The target is an LRAT domain-containing protein from Lymnaeoidea.

Target sequence: MAASPVKKSDSTSSARIKARNNYVMRFLKPGDLVRFDRHLYDHWAVYIGDSKVVHITKEKPMDKSCGKICVDDLMSVAGKSKVYIANERDFRYTPRSPEKIVQKAKMCVGSVSYNLLSRNCEHFANYCRYGQRVSEQILFLGSPAKELRDRSLHSDSLFDE

Starting binder sequence: EDDWRRYYRRMQERLDRLIDAYLDRRSGGNDDDDDDDAEELEALIEALYQAIPRFPRYMNRLRR

Co-folded model of the target and the binder:
Amino acid sequence: MAASPVKKSDSTSSARIKARNNYVMRFLKPGDLVRFDRHLYDHWAVYIGDSKVVHITKEKPMDKSCGKICVDDLMSVAGKSKVYIANERDFRYTPRSPEKIVQKAKMCVGSVSYNLLSRNCEHFANYCRYGQRVSEQILFLGSPAKELRDRSLHSDSLFDE
Amino acid sequence: EDDWRRYYRRMQERLDRLIDAYLDRRSGGNDDDDDDDAEELEALIEALYQAIPRFPRYMNRLRR
Repeated sequence: MAASPVKKSDSTSSARIKARNNYVMRFLKPGDLVRFDRHLYDHWAVYIGDSKVVHITKEKPMDKSCGKICVDDLMSVAGKSKVYIANERDFRYTPRSPEKIVQKAKMCVGSVSYNLLSRNCEHFANYCRYGQRVSEQILFLGSPAKELRDRSLHSDSLFDE
Repeated sequence: EDDWRRYYRRMQERLDRLIDAYLDRRSGGNDDDDDDDAEELEALIEALYQAIPRFPRYMNRLRR
């Protein structure tokens, strides 16, 4: 009599993603960019140390016109999403020092973004790390910091697909 | 460039598989062979984190 193989499917993917994200966080340094894979879009943040990130977040999921730059716990922002270290433009741009990246991000906390396109969080994070030299023209009307200081600027497209 | 973004993300998918293998070694058992395999995987993971942002710059310099 041969025993049938037992199917094993009792691991929870949520607990595994948490464990994975905690492991990835061991390699994060202040000033690194972080990407959260939401499947249909990416969310971006600046890691500032102590398991915290600075990012643009919606005050409410249905409020498309307004976002706020906040400090939040990285694992809380991640939720069920995988976390990636996302210094993707290092190949082309020299990053600021880690201390300056963190300082730039913290200086923006409390600012309000009035054009909440899905790519605004990516533009903010890249601005913090690389400065004005992020000239992909994704923010043709100015940098996130310039848009958040004293001008009410609206980007042209509502959806970056 | 978009090509470098695709490279970066493809390499991170490979990293993801290595991290899964590492976590499997840590959670599947606590014998000495699993610990040695996990240490080898972690060393590779660390090396890849260090290499991924540099590889596109290295390729650019070779094209001069």

All structures and outcomes here are computed predictions rather than measurements.

## Variant 1

Gln12Tyr with Ile45Met in the binder is expected to lower affinity for the target sharply. In the starting design, Gln12 lies against target Tyr84 and hydrogen-bonds to the Ile85 backbone, while Ile45 meets target Tyr23 and Phe27. The variant cannot be placed reliably, so neither substitution can be singled out, and we keep the starting design.

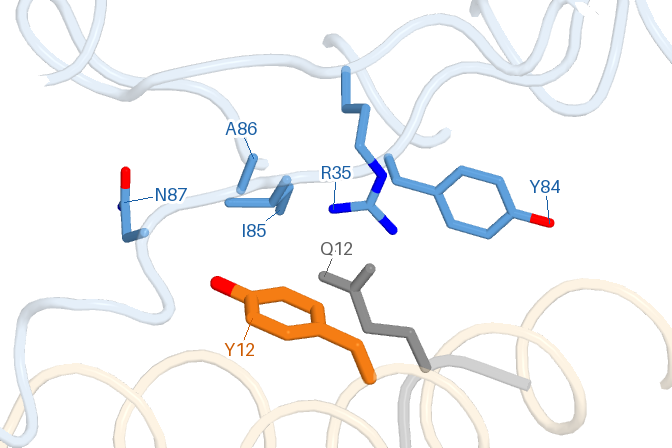
Gln12Tyr, with the old side chain in gray, the new one in orange, and target residues including Tyr84 and Ile85 in blue. Dashes in these pictures mark polar contacts in a single prediction; the text counts only contacts that most of the models share.

## Variant 2

The Arg9Phe, Ile19Val variant is predicted to bind less strongly than the starting design. On the binder's first helix, Phe9 trades salt bridges with target Asp42 and Glu88 for contact with Leu148, while the smaller Val19 still reaches target Tyr23. Removing a positive charge beside target Arg35 apparently does not make up the cost.

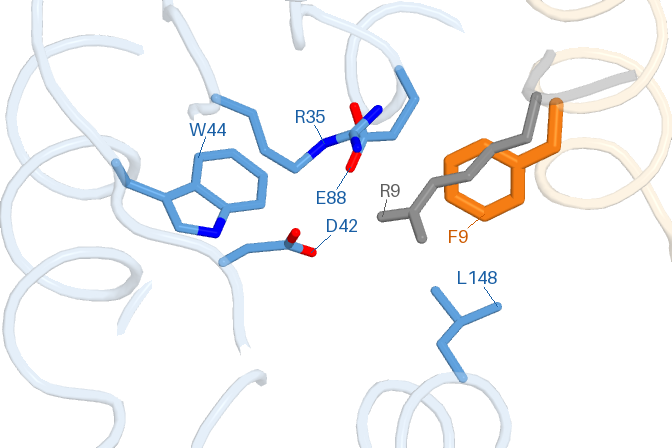
Arg9Phe among target Arg35, Asp42, Glu88 and Leu148.

## Variant 3

With Tyr22Phe and Tyr49Leu, modelled binding seems weaker than in the starting design. Both positions keep their target partners: Tyr23 for Phe22, and Phe27 and Ile85 for Leu49 on the second helix. The missing hydroxyls or smaller leucine may matter, as may the loss of binder Asp16's hydrogen bond to target Tyr84.

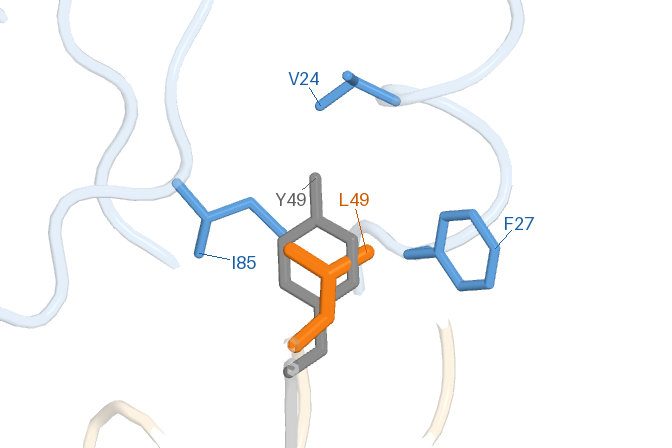
Tyr49Leu beside target Val24, Phe27 and Ile85.

## Variant 4

The Asp24Leu, Tyr49His variant looks, in prediction, like a much worse binder than the starting design. His49 leaves the target's hydrophobic Phe27 and Ile85 for Lys29 and Asp32, and Leu24 cannot keep the salt bridge to target Arg16. Binder Asp20 and Glu42 also lose salt bridges, so both packing and charge pairing probably suffer.

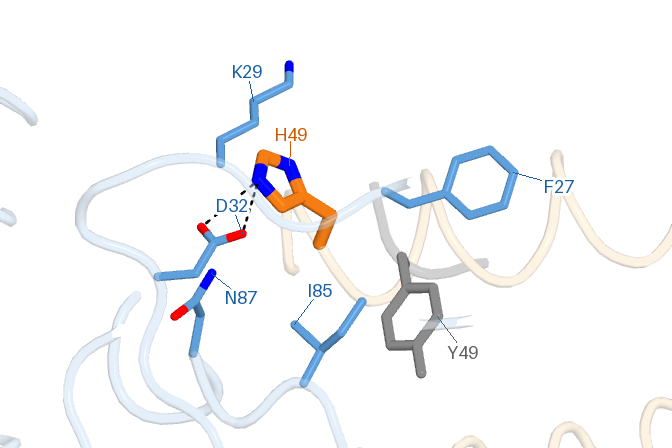
Tyr49His, with the old binder laid onto the new pose, near target Phe27, Lys29, Asp32 and Ile85.

## Variant 5

Where Glu1Lys and Tyr49Trp are made, predicted affinity slips. Binder residue 1 is hardly engaged in either form. Trp49 retains target Phe27 and Ile85 and adds Val24, so the contacts do not explain the decline.

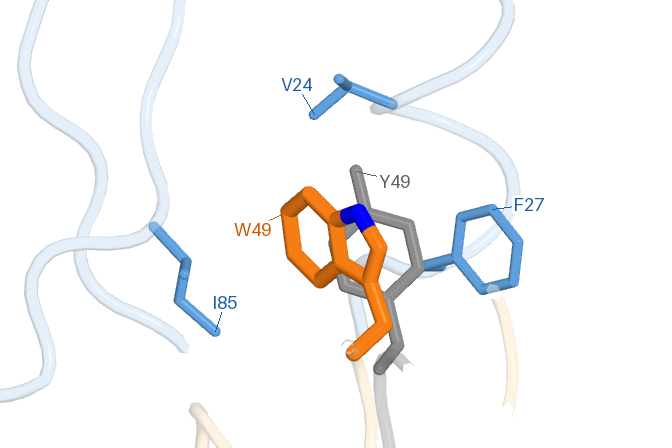
Tyr49Trp with target Val24, Phe27 and Ile85.

## Variant 6

Tyr8Lys, Glu42Ile and Glu46Gly are weighed together against the starting design, and computed binding is judged far worse. No dependable pose emerges. Originally, Tyr8 hydrogen-bonds to the backbone of target Asn87, Glu42 pairs with target Arg26, and Glu46 rests on target Phe27. Glycine may also destabilize the second helix, but the causes cannot be separated.

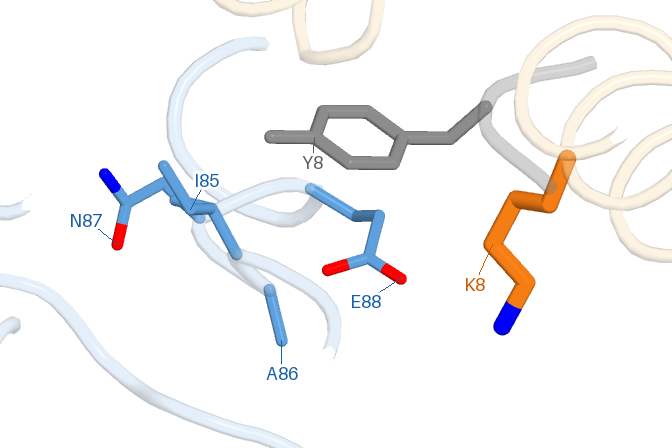
Tyr8Lys beside target Ile85, Ala86, Asn87 and Glu88.

## Variant 7

Glu1Met, Ser27Glu and Asn60Arg are together expected to raise affinity. Near the end of the first helix, Ser27 only grazes target Arg16, whereas the longer, acidic Glu27 forms a salt bridge with it. That is the likeliest contribution, since neither Met1 nor Arg60 holds a steady contact, although it is not tested alone. All three carry forward in the best design so far.

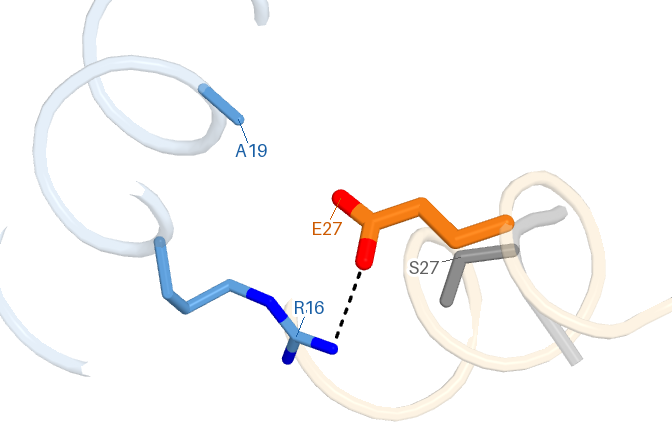
Ser27Glu with target Arg16 and Ala19.

## Variant 8

The Tyr22Asn, Arg57Ile variant is predicted to bind much less strongly than the best design so far. Asn22 replaces ring packing against target Tyr23 with a hydrogen bond, and Ile57 loses a glancing contact with target Asp90 and Phe91. The binder shifts and its Asp16 leaves target Tyr84, suggesting that the ring helps seat the helix.

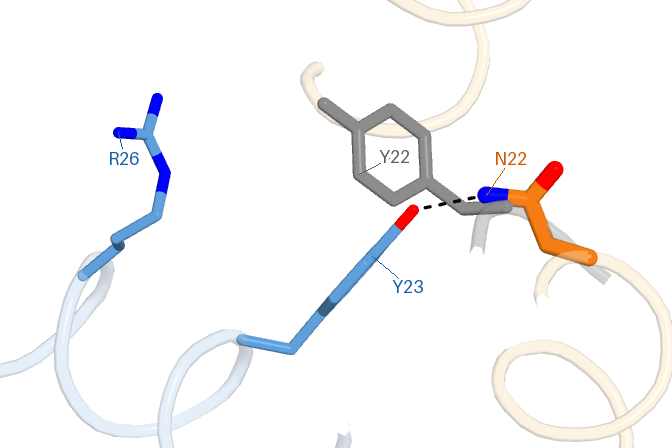
Tyr22Asn beside target Tyr23 and Arg26.

## Variant 9

With Tyr8His and Tyr49Thr, modelled binding seems far weaker. His8 stays against target Glu88 but lacks tyrosine's hydrogen bonds to the Ile85 and Asn87 backbone. Thr49 keeps target Phe27 and loses Ile85, probably being too short to span both.

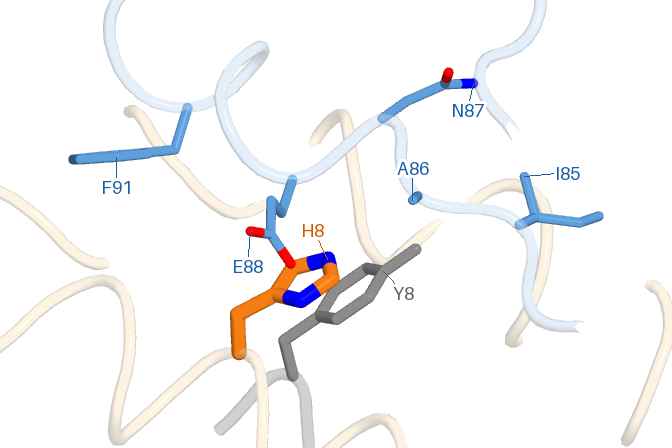
Tyr8His near target Ile85, Asn87, Glu88 and Phe91.

## Variant 10

The Asp24Ile, Glu46Ile, Arg63Glu variant looks neither better nor worse in predicted binding, and is not kept. Ile46 preserves contact with target Phe27, and binder residue 63 stays unengaged. Binder positions 20 and 24 both lose salt bridges to target Arg16, perhaps tolerably because binder Glu27 still supplies one.

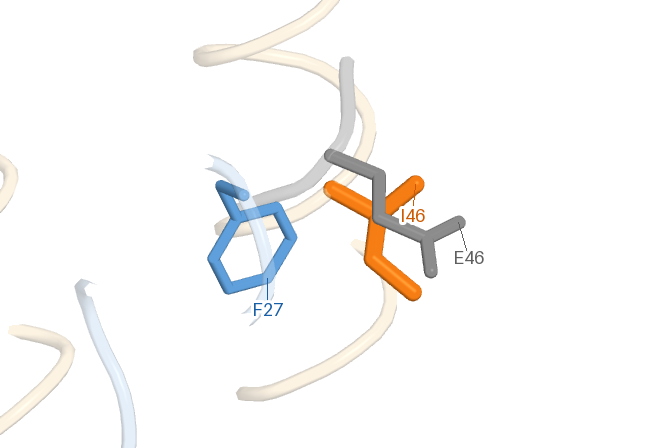
Glu46Ile beside target Phe27.

## Variant 11

Where Glu42Asn and Arg57Leu are made, predicted affinity is preserved. Asn42 still hydrogen-bonds to target Tyr23 but gives up the salt bridge to Arg26, which appears dispensable here. Leu57, like the arginine, only brushes the target. Neither substitution is carried forward.

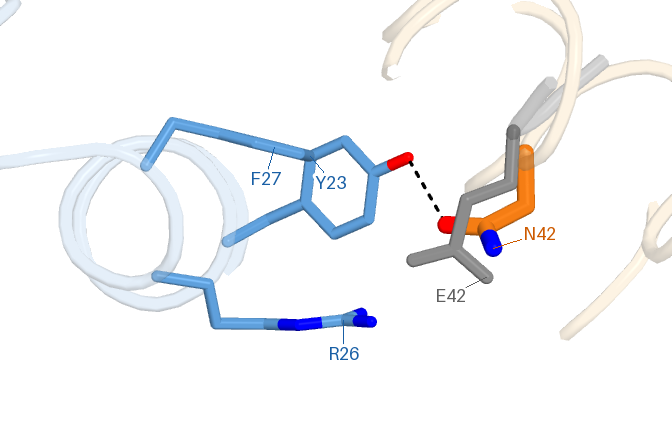
Glu42Asn with target Tyr23, Arg26 and Phe27.

## Variant 12

Leu23Tyr, Ile45Phe and Arg63Trp are compared jointly with the best design so far, and computed binding is judged much worse. Leu23 normally nestles among target Arg16, Ala19 and Arg20, and Ile45 against target Tyr23 and Phe27, while Arg63 has no stable partner. Aromatic rings may overcrowd the first two sites, but the variant's placement is too uncertain to tell.

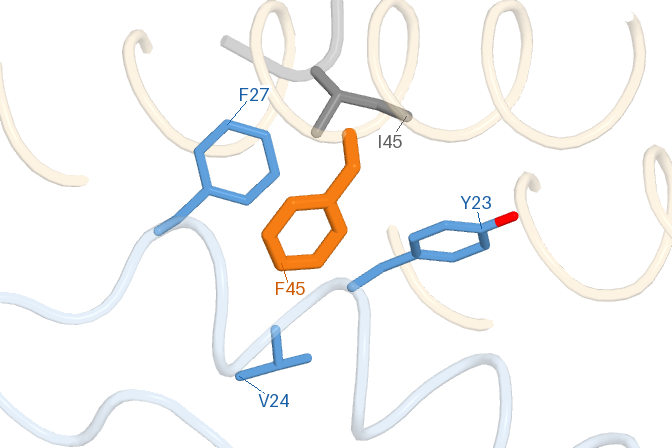
Ile45Phe near target Tyr23, Val24 and Phe27.

## Variant 13

Asp20Glu with Tyr22Trp is expected to lower affinity. Glu20 keeps the salt bridge to target Arg16, and Trp22 still lies on target Tyr23. The larger side chains may disturb their surroundings, since binder Glu42 loses its hydrogen bond to that tyrosine and binder Asp16 its packing against target Tyr84.

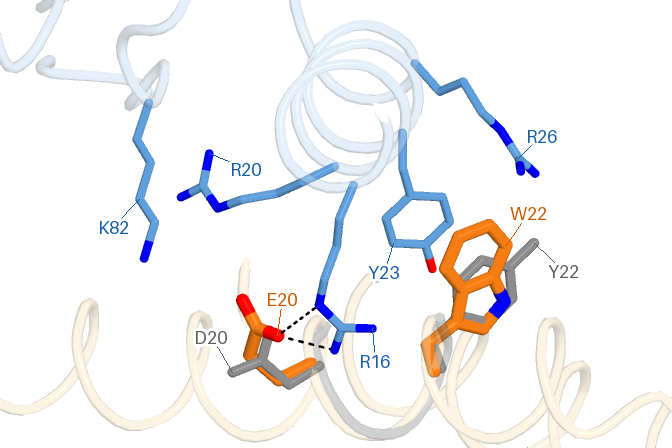
Asp20Glu and Tyr22Trp, with the old binder laid onto the new pose, near target Arg16, Arg20 and Tyr23.

## Variant 14

The Asp2Gln, Ile19Val variant is predicted to bind less strongly than the best design so far. Binder residue 2 makes no lasting contact either way. Val19 still meets target Tyr23, but binder Glu42 lets go of that ring. Both variants containing Val19 have declined, hinting that isoleucine's extra carbon is useful.

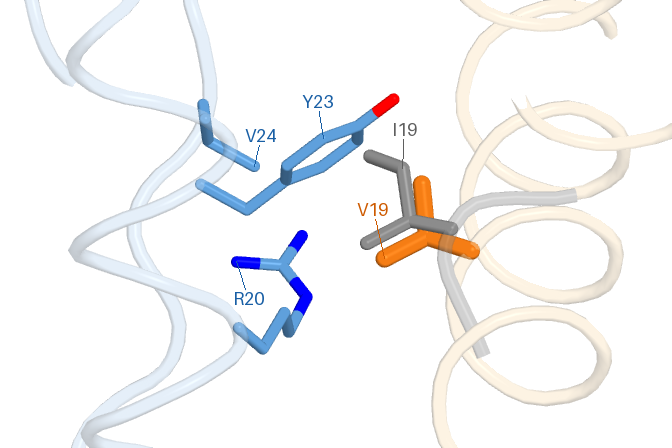
Ile19Val beside target Arg20, Tyr23 and Val24.

## Variant 15

With Leu23Thr and Glu46Tyr, modelled binding seems much weaker. Tyr46 maintains contact with target Phe27, but the shorter, more polar Thr23 loses target Arg16 and Ala19, keeping only Arg20. That thinner packing is a plausible cause, though binder Asp20 also switches its salt bridge from target Arg16 to Lys82.

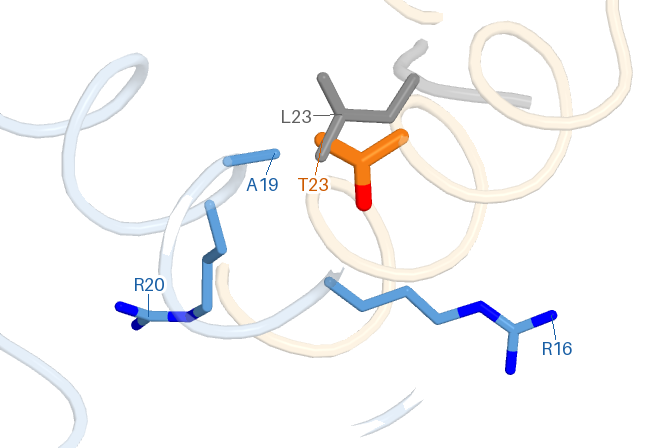
Leu23Thr among target Arg16, Ala19 and Arg20.

## Variant 16

The Tyr8Gln, Arg60Glu variant looks level with the best design so far in predicted binding, and is set aside. Gln8 touches target Glu88 without tyrosine's backbone hydrogen bonds, and Glu60 merely skims target Phe91. Those bonds therefore seem optional, which points toward Tyr49Thr as the larger problem in variant 9.

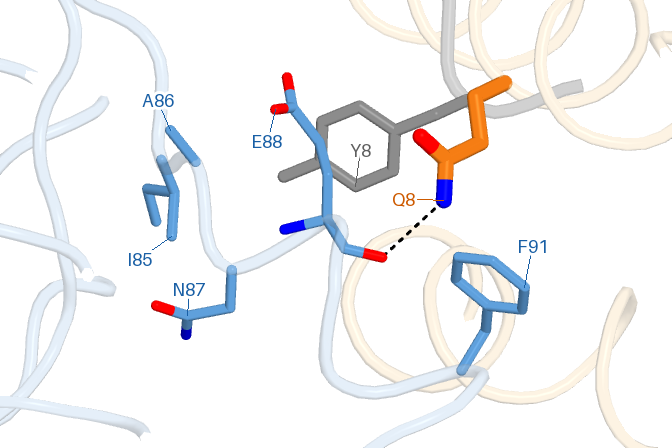
Tyr8Gln near target Ile85, Asn87, Glu88 and Phe91.

## Variant 17

Where Glu46Arg and Pro56Ala are made, predicted affinity climbs. Arg46 keeps the packing against target Phe27, despite the like charge of nearby Arg26. Ala56 contacts target Asp90 as well as Phe91, and binder Met59 now reaches that ring too. Replacing proline may let the second helix settle better, though the two effects are not separated. Both substitutions are kept.

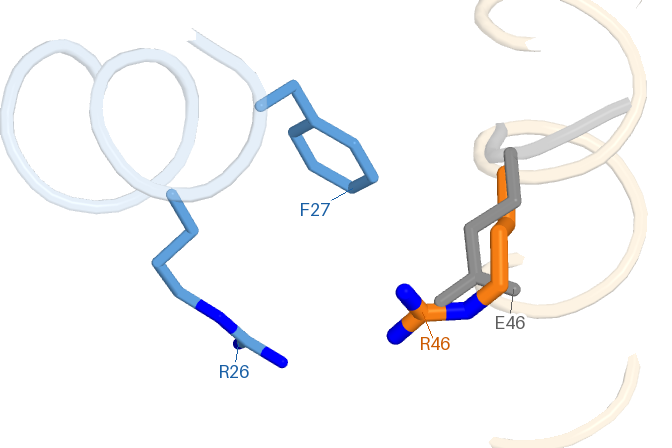
Glu46Arg beside target Arg26 and Phe27.

## Variant 18

The Tyr8Glu, Arg64Phe variant is set against the new best design so far, and computed binding is judged equivalent. Glu8 loses the hydrogen bond to target Ile85 and sits near the like-charged Glu88, yet still packs against Glu88 and Phe91, which may suffice. Binder residue 64 remains unengaged. Neither substitution is adopted.

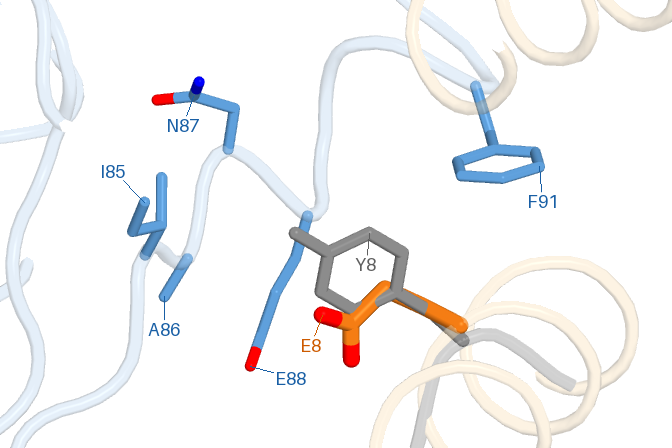
Tyr8Glu with target Ile85, Glu88 and Phe91.

## Variant 19

Arg5Tyr with Tyr8Arg is expected to raise affinity. Tyr5 removes a positive charge near target Arg89 and lays a ring against Phe91. One helical turn along, Arg8 retains the hydrogen bond to the target's Ile85 backbone and adds a salt bridge to Glu88. Ring and charge both seem better placed, so either could contribute, and both are kept.

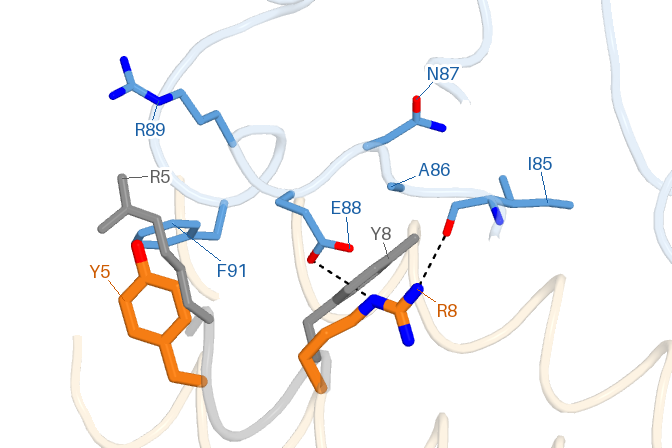
Tyr8Arg and Arg5Tyr near target Ile85, Glu88, Arg89 and Phe91.

## What the predictions favor

Variant 19 is the best design overall, with a confidently modelled interface and far better predicted binding than the start. It carries Glu1Met, Arg5Tyr, Tyr8Arg, Ser27Glu, Glu46Arg, Pro56Ala and Asn60Arg.

Final binder sequence: MDDWYRYRRRMQERLDRLIDAYLDRREGGNDDDDDDDAEELEALIRALYQAIPRFARYMRRLRR

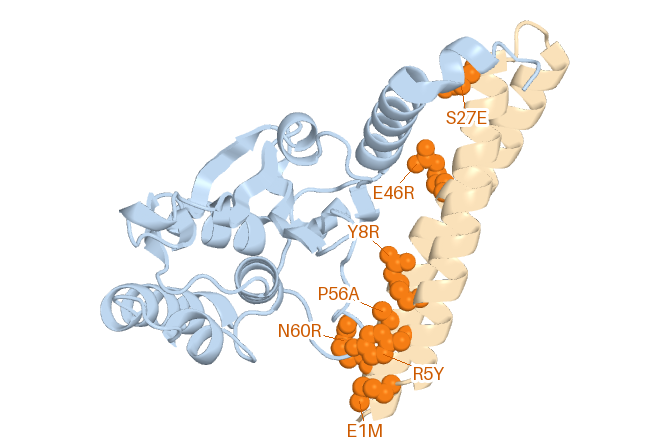
The final complex, with the target in pale blue, the binder in pale orange, and side chains that differ from the start as orange spheres.

Every variant combines substitutions, so preferences at single positions are inferences. The predictions favor a closely fitted hydrophobic center: binder Ile19, Tyr22 and Ile45 around target Tyr23, binder Tyr49 across target Phe27 and Ile85, and binder Leu23 against target Arg16, Ala19 and Arg20. Alongside it, they favor acidic binder residues, with Asp16 facing target Arg20 and Asp20, Asp24 and Glu27 around target Arg16.

At the other end, the favored arrangement surrounds target Phe91 with binder Met1, Trp4, Tyr5, Ala56 and Arg60, the last also hydrogen-bonding to that loop's backbone. Binder Gln12 rests on target Tyr84. Binder position 8 tolerates glutamine or glutamate, though arginine complements target Glu88, and position 46 can meet target Phe27 with glutamate, isoleucine or arginine.

The predictions argue for avoiding proline or glycine within the second helix and, most consistently, for not resizing binder residues 19, 22, 23, 45 and 49. Every variant that alters one of these, toward a larger or a smaller side chain, is predicted to bind less well.